An asparagine on a strand of the bacterial molecular chaperone Tir accepts or donates hydrogen bonds with both chains of the antibody Fv examined here. Nearby lie nonpolar strand residues, a loop bearing a glutamate and a helix. All structures and binding effects described here are predicted by a model, and none is an experimental finding.

Target sequence: MAINQTLITQKEVQVCIQIKDLLLDLGIGFTPTDRPDLVIVTEPETNIPITLDAEETVVCLRVQVCREREDKAFYQKLLQANAQIAHGHFQIEQGQVILADNLETENLDANELEASIASLVTALVRNADWLE

Starting Fv: VH: QVQLVQSGAEVRKPGASVKVSCKASGDSFSEDAISWVRQAPGQGLEWMGSIVPYLNYPAYAQKFQGRVTITADESTSTAYMELSSLRSEDTAIYYCARLAILKNSLDSWGKGTLVTVSS VL: DIQMTQSPSTLSASIGDRVTITCRASEGVKTNVAWYQQKPGKAPKLLIYKASKLESGAPSRFSGSGSGTDFTLTISSLQPDDFATYYCQQFYNNSLTFGGGTKLEIK

Predicted complex (target, then binder):
């Protein structure tokens, strides 16, 4: 029904407003998009674009990293890297390597958001040489 | 590797617009940005802007803000740069290049498109 | 925008010479500097990225160094193929700028 879809969209927009407020409190710049539930944070040193996609109960942070290599050593390195990542993980989606973290929106605070962003950037920087 | 194939040379009069295309062949269009860099005859390199295609969100150099529009079409693996209100000073070779996210640099370049603006 | 001041603008050298080219950023950019080689009528070619990392396929006689504001490209022993124009580039805070270029000519 169209009514249920509208309510879900409004809740997601409110979560995105909450996320924007947390980013402002942190002094982290972000770029709005045509979607009211999605913003982009670009890390200024690396210029890595991180999408923050607000859902009702979760915010999804994602970086599209590189194309999958169908190579055993590559998959082993992804799994080994995951073991050393504090927040988030590398995953494979439709031939792409994605670095992602999911934060529950209930009681989400600036510290959790900052830690997630920092963890994703650290993971990419530490692993960039072999991901290239 | 990625290969970037650009559209052919263009001639325009002052005040017109030009749109240059850049088609990526290979497997890299969706995960990295495409940048546009121009070079006037005998001059240095000048970055105009970039687009991350899967986000369809461009960034522009301050000098070109308001005159340049950069777009991407993932279905055809093609990026576009449109420059409006052309002046004779816009005569240049316009390159597209892959901005590799993990290298933070332009690691593959098209051959360039000559745009000539003359009365 | 962060300005990149590249020097010298023209450099004459002989085969076998050690050559250095410098770039200074108007603000700190950590190691976010790349170096490009361009020959007449050709597109630029990446040589060095992240200040000091050699691009795949670039000759090992090229090296880069620096962090913050001061960066150097070095050619350890100049070869005939190295006569070209060189550009530095920074990319920080979603803003990309090039240095003015250094034309390396045969002495």
């Amino acid at each position: 029904m169209a009514i249920n879809q509208t309510l879900i969209t409004q809740k997601e927009v409110q979560v995105c407003i909450q996320i924007k407020d947390l980013l402002l409190d942190l002094g982290i710049g972000f770029t709005p998009t045509d979607r009211p539930d999605l913003v982009i944070v670009t890390e200024p040193e690396t210029n890595i674009p991180i999408t923050l996609d607000a859902e009702e109960t979760v915010v999804c942070l994602r970086v599209q990293v590189c194309r999958e290599r169908e190579d055993k050593a590559f998959y082993q390195k992804l799994l080994q890297a995951n073991a050393q990542i504090a927040h988030g993980h590398f995953q494979i989606e439709q031939g792409q390597v994605i670095l992602a973290d999911n934060l529950e929106t209930e009681n989400l605070d600036a510290n959790e958001l900052e830690a997630s962003i920092a963890s994703l950037v650290t993971a990419l920087v530490r692993n960039a040489d072999w991901l290239e | 590797q990625v290969q970037l194939v650009q559209s052919g040379a263009e001639v325009r009069k002052p005040g017109a617009s030009v749109k240059v295309s850049c088609k990526a062949s290979g497997d890299s269009f969706s995960e990295d940005a495409i940048s546009w860099v121009r070079q006037a005859p005998g001059q240095g390199l000048e970055w105009m802007g970039s687009i991350v295609p899967y986000l369809n969100y461009p960034a522009y150099a301050q000098k070109f803000q308001g005159r340049v529009t950069i777009t991407a079409d993932e279905s055809t693996s093609t990026a576009y740069m449109e420059l409006s209100s052309l002046r004779s000073e816009d005569t240049a070779i316009y390159y597209c290049a892959r901005l590799a996210i993990l290298k933070n640099s332009l690691d593959s370049w098209g051959k360039g498109t000559l745009v000539t603006v003359s009365s | 925008d962060i300005q990149m001041t590249q020097s010298p603008s023209t450099l004459s050298a002989s085969i076998g010479d050690r050559v250095t080219i410098t770039c200074r950023a108007s603000e700190g950019v950590k190691t976010n500097v790349a170096w490009y080689q361009q020959k007449p009528g050709k597109a630029p070619k990446l040589l060095i990225y992240k200040a000091s990392k050699l691009e795949s396929g670039a000759p090992s006689r090229f090296s880069g160094s620096g962090s913050g504001t001061d960066f150097t490209l070095t050619i350890s022993s100049l070869q005939p193929d190295d006569f070209a124009t060189y550009y530095c580039q920074q990319f920080y805070n979603n803003s990309l700028t090039f240095g003015g270029g250094t034309k390396l000519e045969i002495k």

Numbering is sequential along each chain rather than by an antibody scheme. Antibody residues are marked heavy-chain or light-chain, and their contact partners belong to Tir. Each mutant is compared with the parent sequence, the best design so far.

## Mutant 1

Heavy-chain Glu31Gln with light-chain Asn93Gly makes the modelled interaction much weaker. Gln31 keeps the contact with Tir Cys66 and the hydrogen bond to Gln96, but leaves Arg67, perhaps because its charge is gone. Gly93 retains a backbone hydrogen bond to Pro44 while losing its packing there and its bond to Asn47. Either replacement could be responsible.

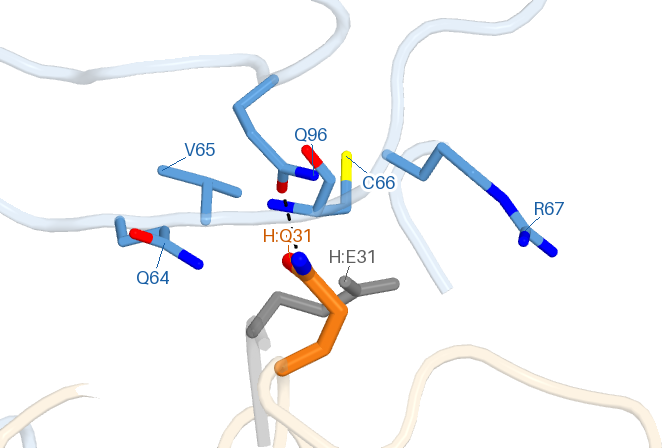
Heavy-chain Glu31Gln beside Tir Cys66, Arg67 and Gln96, with the old side chain gray, the new one orange and target residues blue. Throughout, dashed lines are the polar contacts of just the one model drawn; a bond that most other predictions lack is treated as absent in the text.

## Mutant 2

With heavy-chain Ser28Trp/Tyr54Asp, the modelled interaction gets weaker. Ser28 only grazes Tir Arg67, and tryptophan finds no lasting partner. Tyr54 rests against Gln64, which the shorter aspartate hardly reaches, so lost packing is a plausible cause.

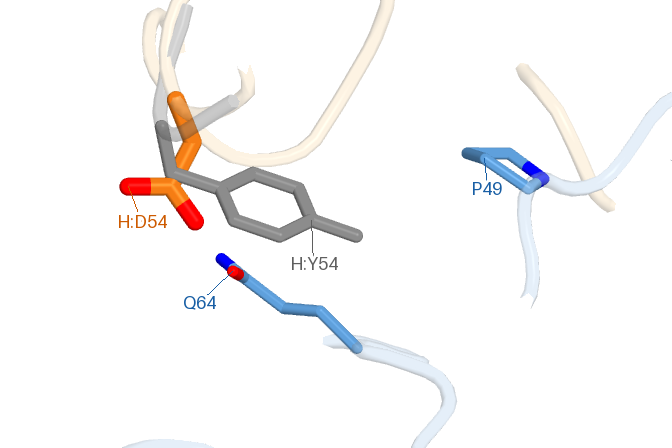
Heavy-chain Tyr54Asp near Tir Pro49 and Gln64.

## Mutant 3

Heavy-chain Ser30Gly/Leu102Ile greatly weakens the modelled interaction. Glycine gives up the serine's hydrogen bonds to Tir Gln64 and Gln96. In CDR-H3, Leu102 lies against Val65, Leu131 and Glu132, whereas isoleucine, branched closer to the backbone, meets Leu124 and Ala128 on the helix. Both lost bonds and altered shape may contribute.

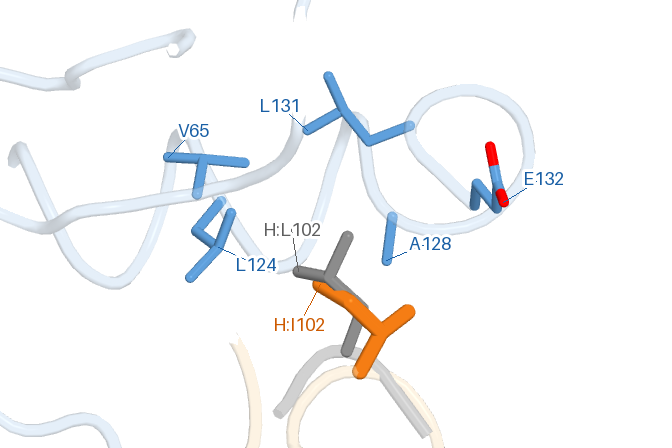
Heavy-chain Leu102Ile among Tir Val65, Leu124, Ala128 and Leu131.

## Mutant 4

Pairing heavy-chain Tyr57Asp with light-chain Asn93Gly leaves the modelled interaction far weaker. Tyr57 in CDR-H2 covers Tir Thr31 and Ile40; aspartate keeps only Ile40, a nonpolar partner ill suited to a charge. Gly93 sheds the same contacts as before, and heavy-chain Ser30 again loses its bond to Gln64.

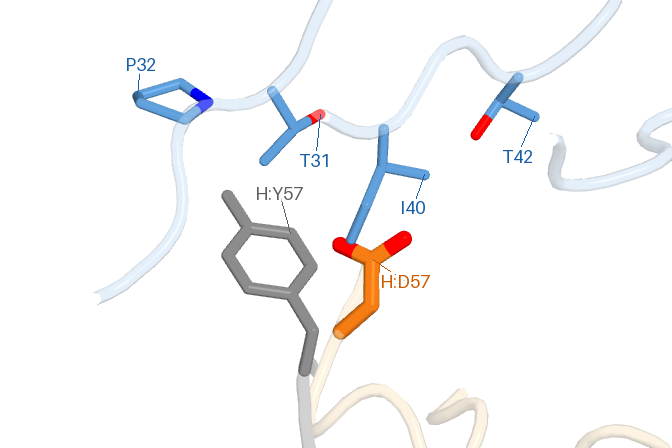
Heavy-chain Tyr57Asp beside Tir Thr31 and Ile40.

## Mutant 5

For heavy-chain Leu102Gln with light-chain Tyr92Arg, the modelled interaction is much weaker. The leucine occupies a largely nonpolar patch, and the tyrosine lies on Tir Pro44 and Glu45. The mutant cannot be placed reliably, so a penalty for burying polar glutamine is only a conjecture.

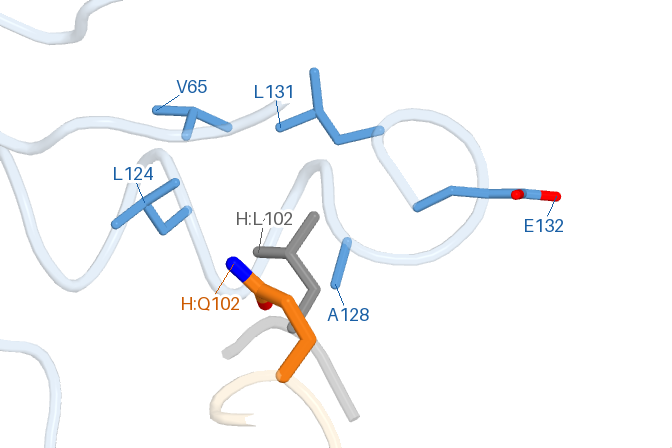
Heavy-chain Leu102Gln with Tir Val65, Leu131 and Glu132.

## Mutant 6

Heavy-chain Ala33Gly/Ile101Phe makes the modelled interaction stronger. Phenylalanine keeps the isoleucine's contacts with Tir Ile48 and Pro49 and extends to Asn47, while heavy-chain Val52 now meets Pro49. Position 33 has no persistent target contact either way, although removing its methyl group might let neighbours settle differently. Both replacements enter the parent sequence, their contributions unseparated.

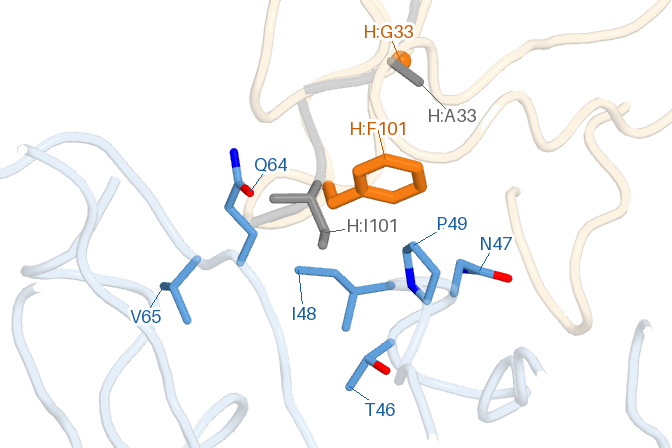
Heavy-chain Ala33Gly/Ile101Phe with Tir Asn47, Ile48 and Pro49.

## Mutant 7

After heavy-chain Leu102Asn/Asn104Ala, the modelled interaction gets far weaker. In the parent sequence, Leu102 touches Tir Val65, Ala128, Leu131 and Glu132, and Asn104 hydrogen-bonds to Asn47. No dependable structure emerges, but the replacements remove a hydrophobic side chain and a hydrogen-bonding amide, either of which could matter.

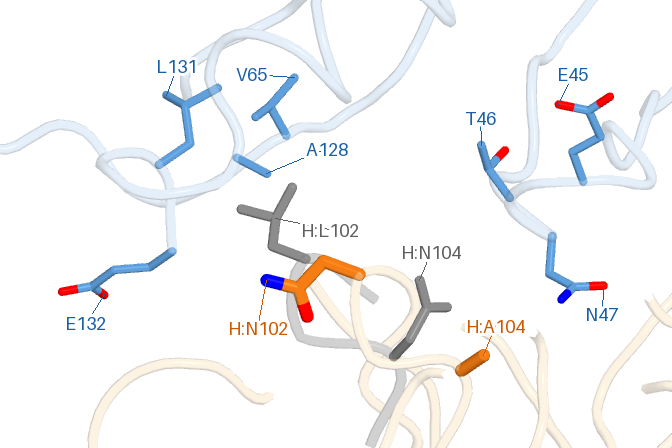
Heavy-chain Leu102Asn/Asn104Ala with Tir Asn47, Val65, Ala128 and Leu131.

## Mutant 8

Heavy-chain Glu31Phe/Phe101Val with light-chain Asn93Gly gives a much weaker modelled interaction. Position 31 trades what is now a salt bridge to Tir Arg67 for packing on Gln64. The small Val101 reaches only Ile48, and heavy-chain Val52 and Tyr57 also lose Pro49. Gly93 once more keeps just its bond to Pro44. No single replacement can be blamed.

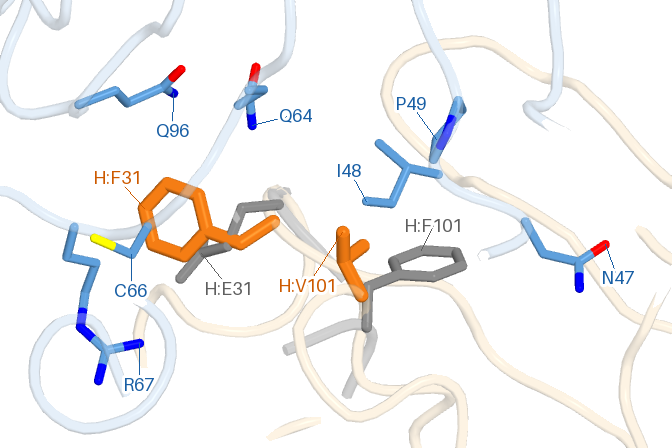
Heavy-chain Glu31Phe/Phe101Val with Tir Ile48, Pro49, Gln64 and Arg67.

## Mutant 9

Combining heavy-chain Leu102Ile with light-chain Lys30Arg sharply weakens the modelled interaction. Arginine preserves the lysine's packing and salt bridge with Tir Glu45. Isoleucine holds Ala128, Leu131 and Glu132 but loses Val65, as in mutant 3, suggesting that leucine's shape matters beyond its hydrophobicity.

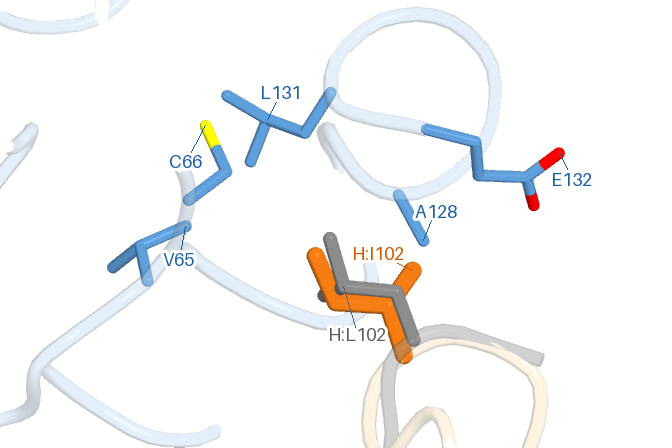
Heavy-chain Leu102Ile near Tir Val65, Ala128, Leu131 and Glu132.

## Mutant 10

With heavy-chain Phe101Tyr/Leu102Tyr, the modelled interaction becomes much weaker. Tyr101 retains Tir Asn47 but loses Ile48 and Pro49; Tyr102 loses Val65 and Leu131. Light-chain Tyr49 also parts from Glu132. Although new hydrogen bonds form elsewhere, the bulky, hydroxyl-bearing rings seem to fit these nonpolar surfaces poorly.

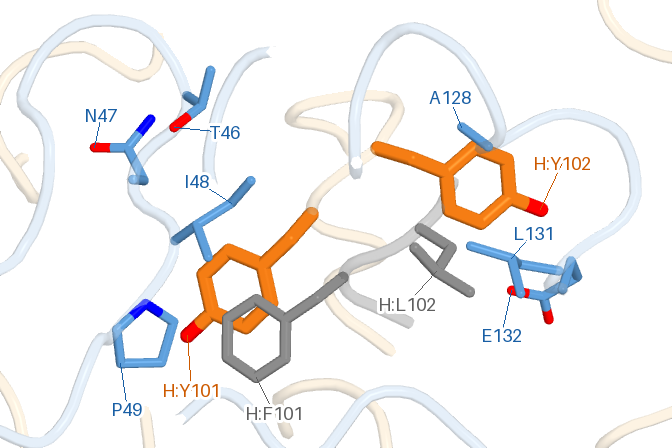
Heavy-chain Phe101Tyr/Leu102Tyr with Tir Asn47, Ile48, Pro49 and Leu131.

## Mutant 11

Heavy-chain Ser28Thr/Glu31Phe with light-chain Tyr92Arg strengthens the modelled interaction. Phe31 forfeits the salt bridge to Tir Arg67 but spreads across Gln64, Val65, Cys66, Arg67 and Gln96. Arg92 leaves Pro44 and adds a salt bridge to Glu45, while Thr28 has no stable contact.

All three are carried forward. Phe31 and Arg92 each appeared earlier in a much weaker mutant, so a replacement cannot be judged from one combination.

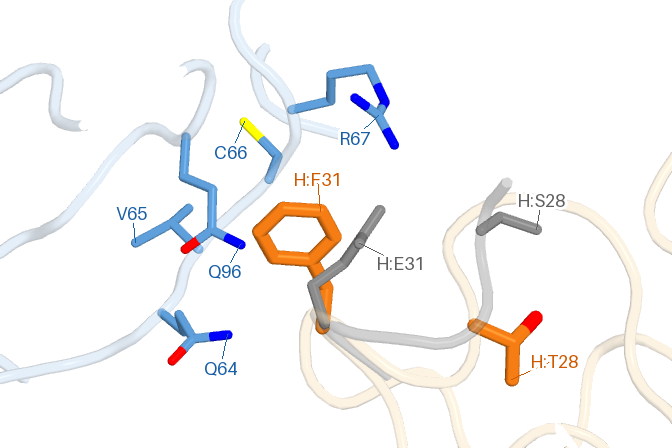
Heavy-chain Ser28Thr/Glu31Phe beside Tir Gln64 to Arg67 and Gln96.

## Mutant 12

Heavy-chain Lys103Arg with light-chain Asn32Tyr leaves the modelled interaction essentially unchanged. Arginine only brushes Tir Glu132, where lysine packs. Tyr32 exchanges a hydrogen bond to the Glu45 backbone for packing on Glu45 and Thr46. Elsewhere, bonds to Asn47 and Glu132 disappear and one to Thr46 forms. Gains and losses may cancel, and the parent sequence stays.

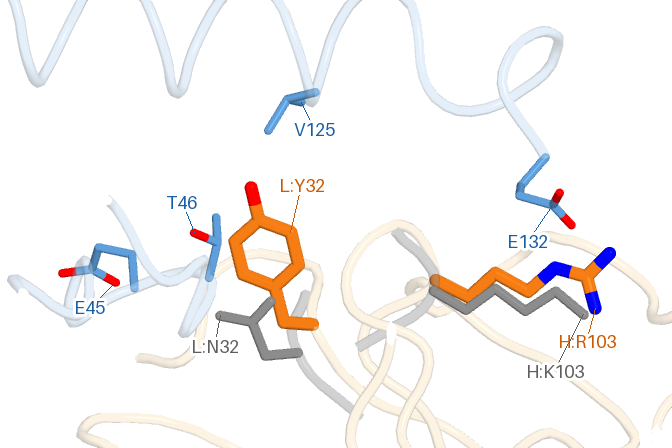
Light-chain Asn32Tyr and heavy-chain Lys103Arg with Tir Glu45, Thr46 and Glu132.

## Mutant 13

Heavy-chain Tyr57Leu/Phe101Ile yields a stronger modelled interaction. Leu57 still covers Tir Thr31 and Ile40, without the tyrosine's hydrogen bond to Thr42. The restored Ile101 keeps Ile48 and Pro49 but releases Asn47, as does light-chain Asn93. Aliphatic side chains may suit these strands, though the contacts, showing only losses, do not explain the gain. Both replacements are kept.

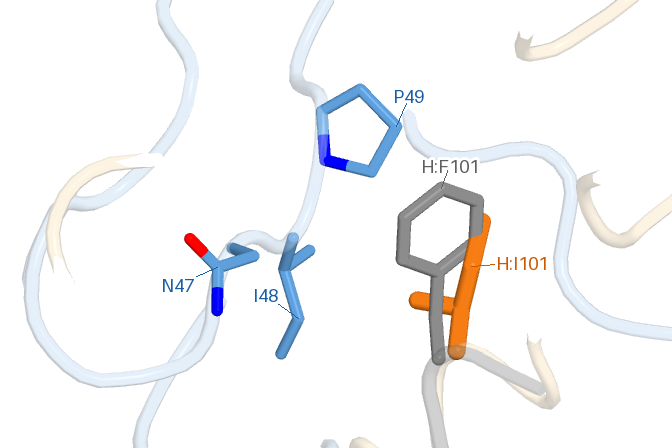
Heavy-chain Phe101Ile beside Tir Asn47, Ile48 and Pro49.

## Mutant 14

With heavy-chain Asp27Glu and light-chain Phe91Gln, the modelled interaction gets weaker. Glu27 preserves the salt bridge to Tir Arg67, and Gln91 the packing and backbone hydrogen bond to Asn47. The cost may be indirect, since heavy-chain Leu57 loses Ile40 and heavy-chain Leu102 loses Leu131.

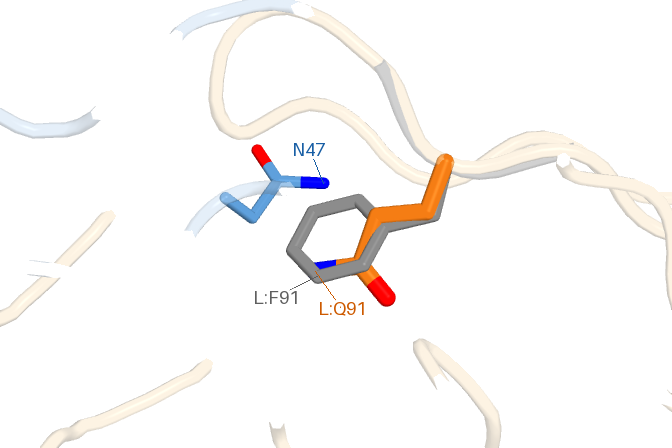
Light-chain Phe91Gln beside Tir Asn47.

## What the predictions favor

Mutant 13 is the best design, with a modelled interaction far stronger than at the start. It carries heavy-chain Ser28Thr/Glu31Phe/Ala33Gly/Tyr57Leu and light-chain Tyr92Arg.

Final Fv: VH: QVQLVQSGAEVRKPGASVKVSCKASGDTFSFDGISWVRQAPGQGLEWMGSIVPYLNLPAYAQKFQGRVTITADESTSTAYMELSSLRSEDTAIYYCARLAILKNSLDSWGKGTLVTVSS VL: DIQMTQSPSTLSASIGDRVTITCRASEGVKTNVAWYQQKPGKAPKLLIYKASKLESGAPSRFSGSGSGTDFTLTISSLQPDDFATYYCQQFRNNSLTFGGGTKLEIK

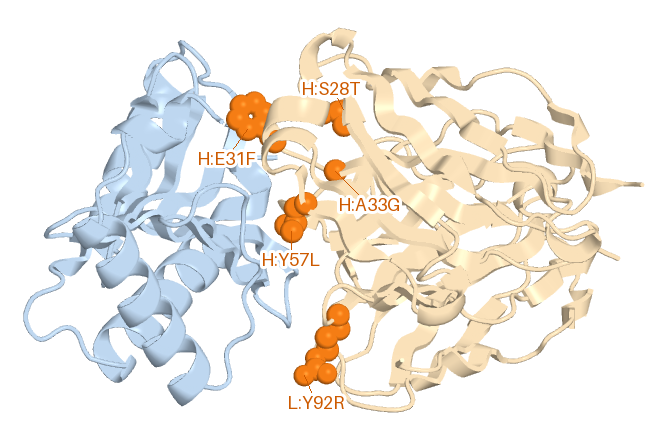
The final complex, with Tir pale blue, the Fv pale orange and side chains that differ from the start as orange spheres.

On the heavy chain, the predictions favor fitted nonpolar side chains: Phe31 across the Tir strand from Gln64 to Arg67, Leu57 on Thr31 and Ile40, isoleucine or phenylalanine at 101 over Ile48 and Pro49, and Leu102 against the helix. Polar contacts complete the interface. Heavy-chain Asp27 pairs with Arg67, light-chain Arg92 with Glu45 and light-chain Lys53 with Asp129, while heavy-chain Asn104 and the light-chain backbone hydrogen-bond to Asn47.

The changes to avoid are inferred from combinations only. Every mutant that replaces heavy-chain Leu102, even with isoleucine, or puts glycine at light-chain 93 is predicted to bind much more weakly. Aspartate at heavy-chain 54 or 57, and valine or tyrosine at heavy-chain 101, also appear unfavorable.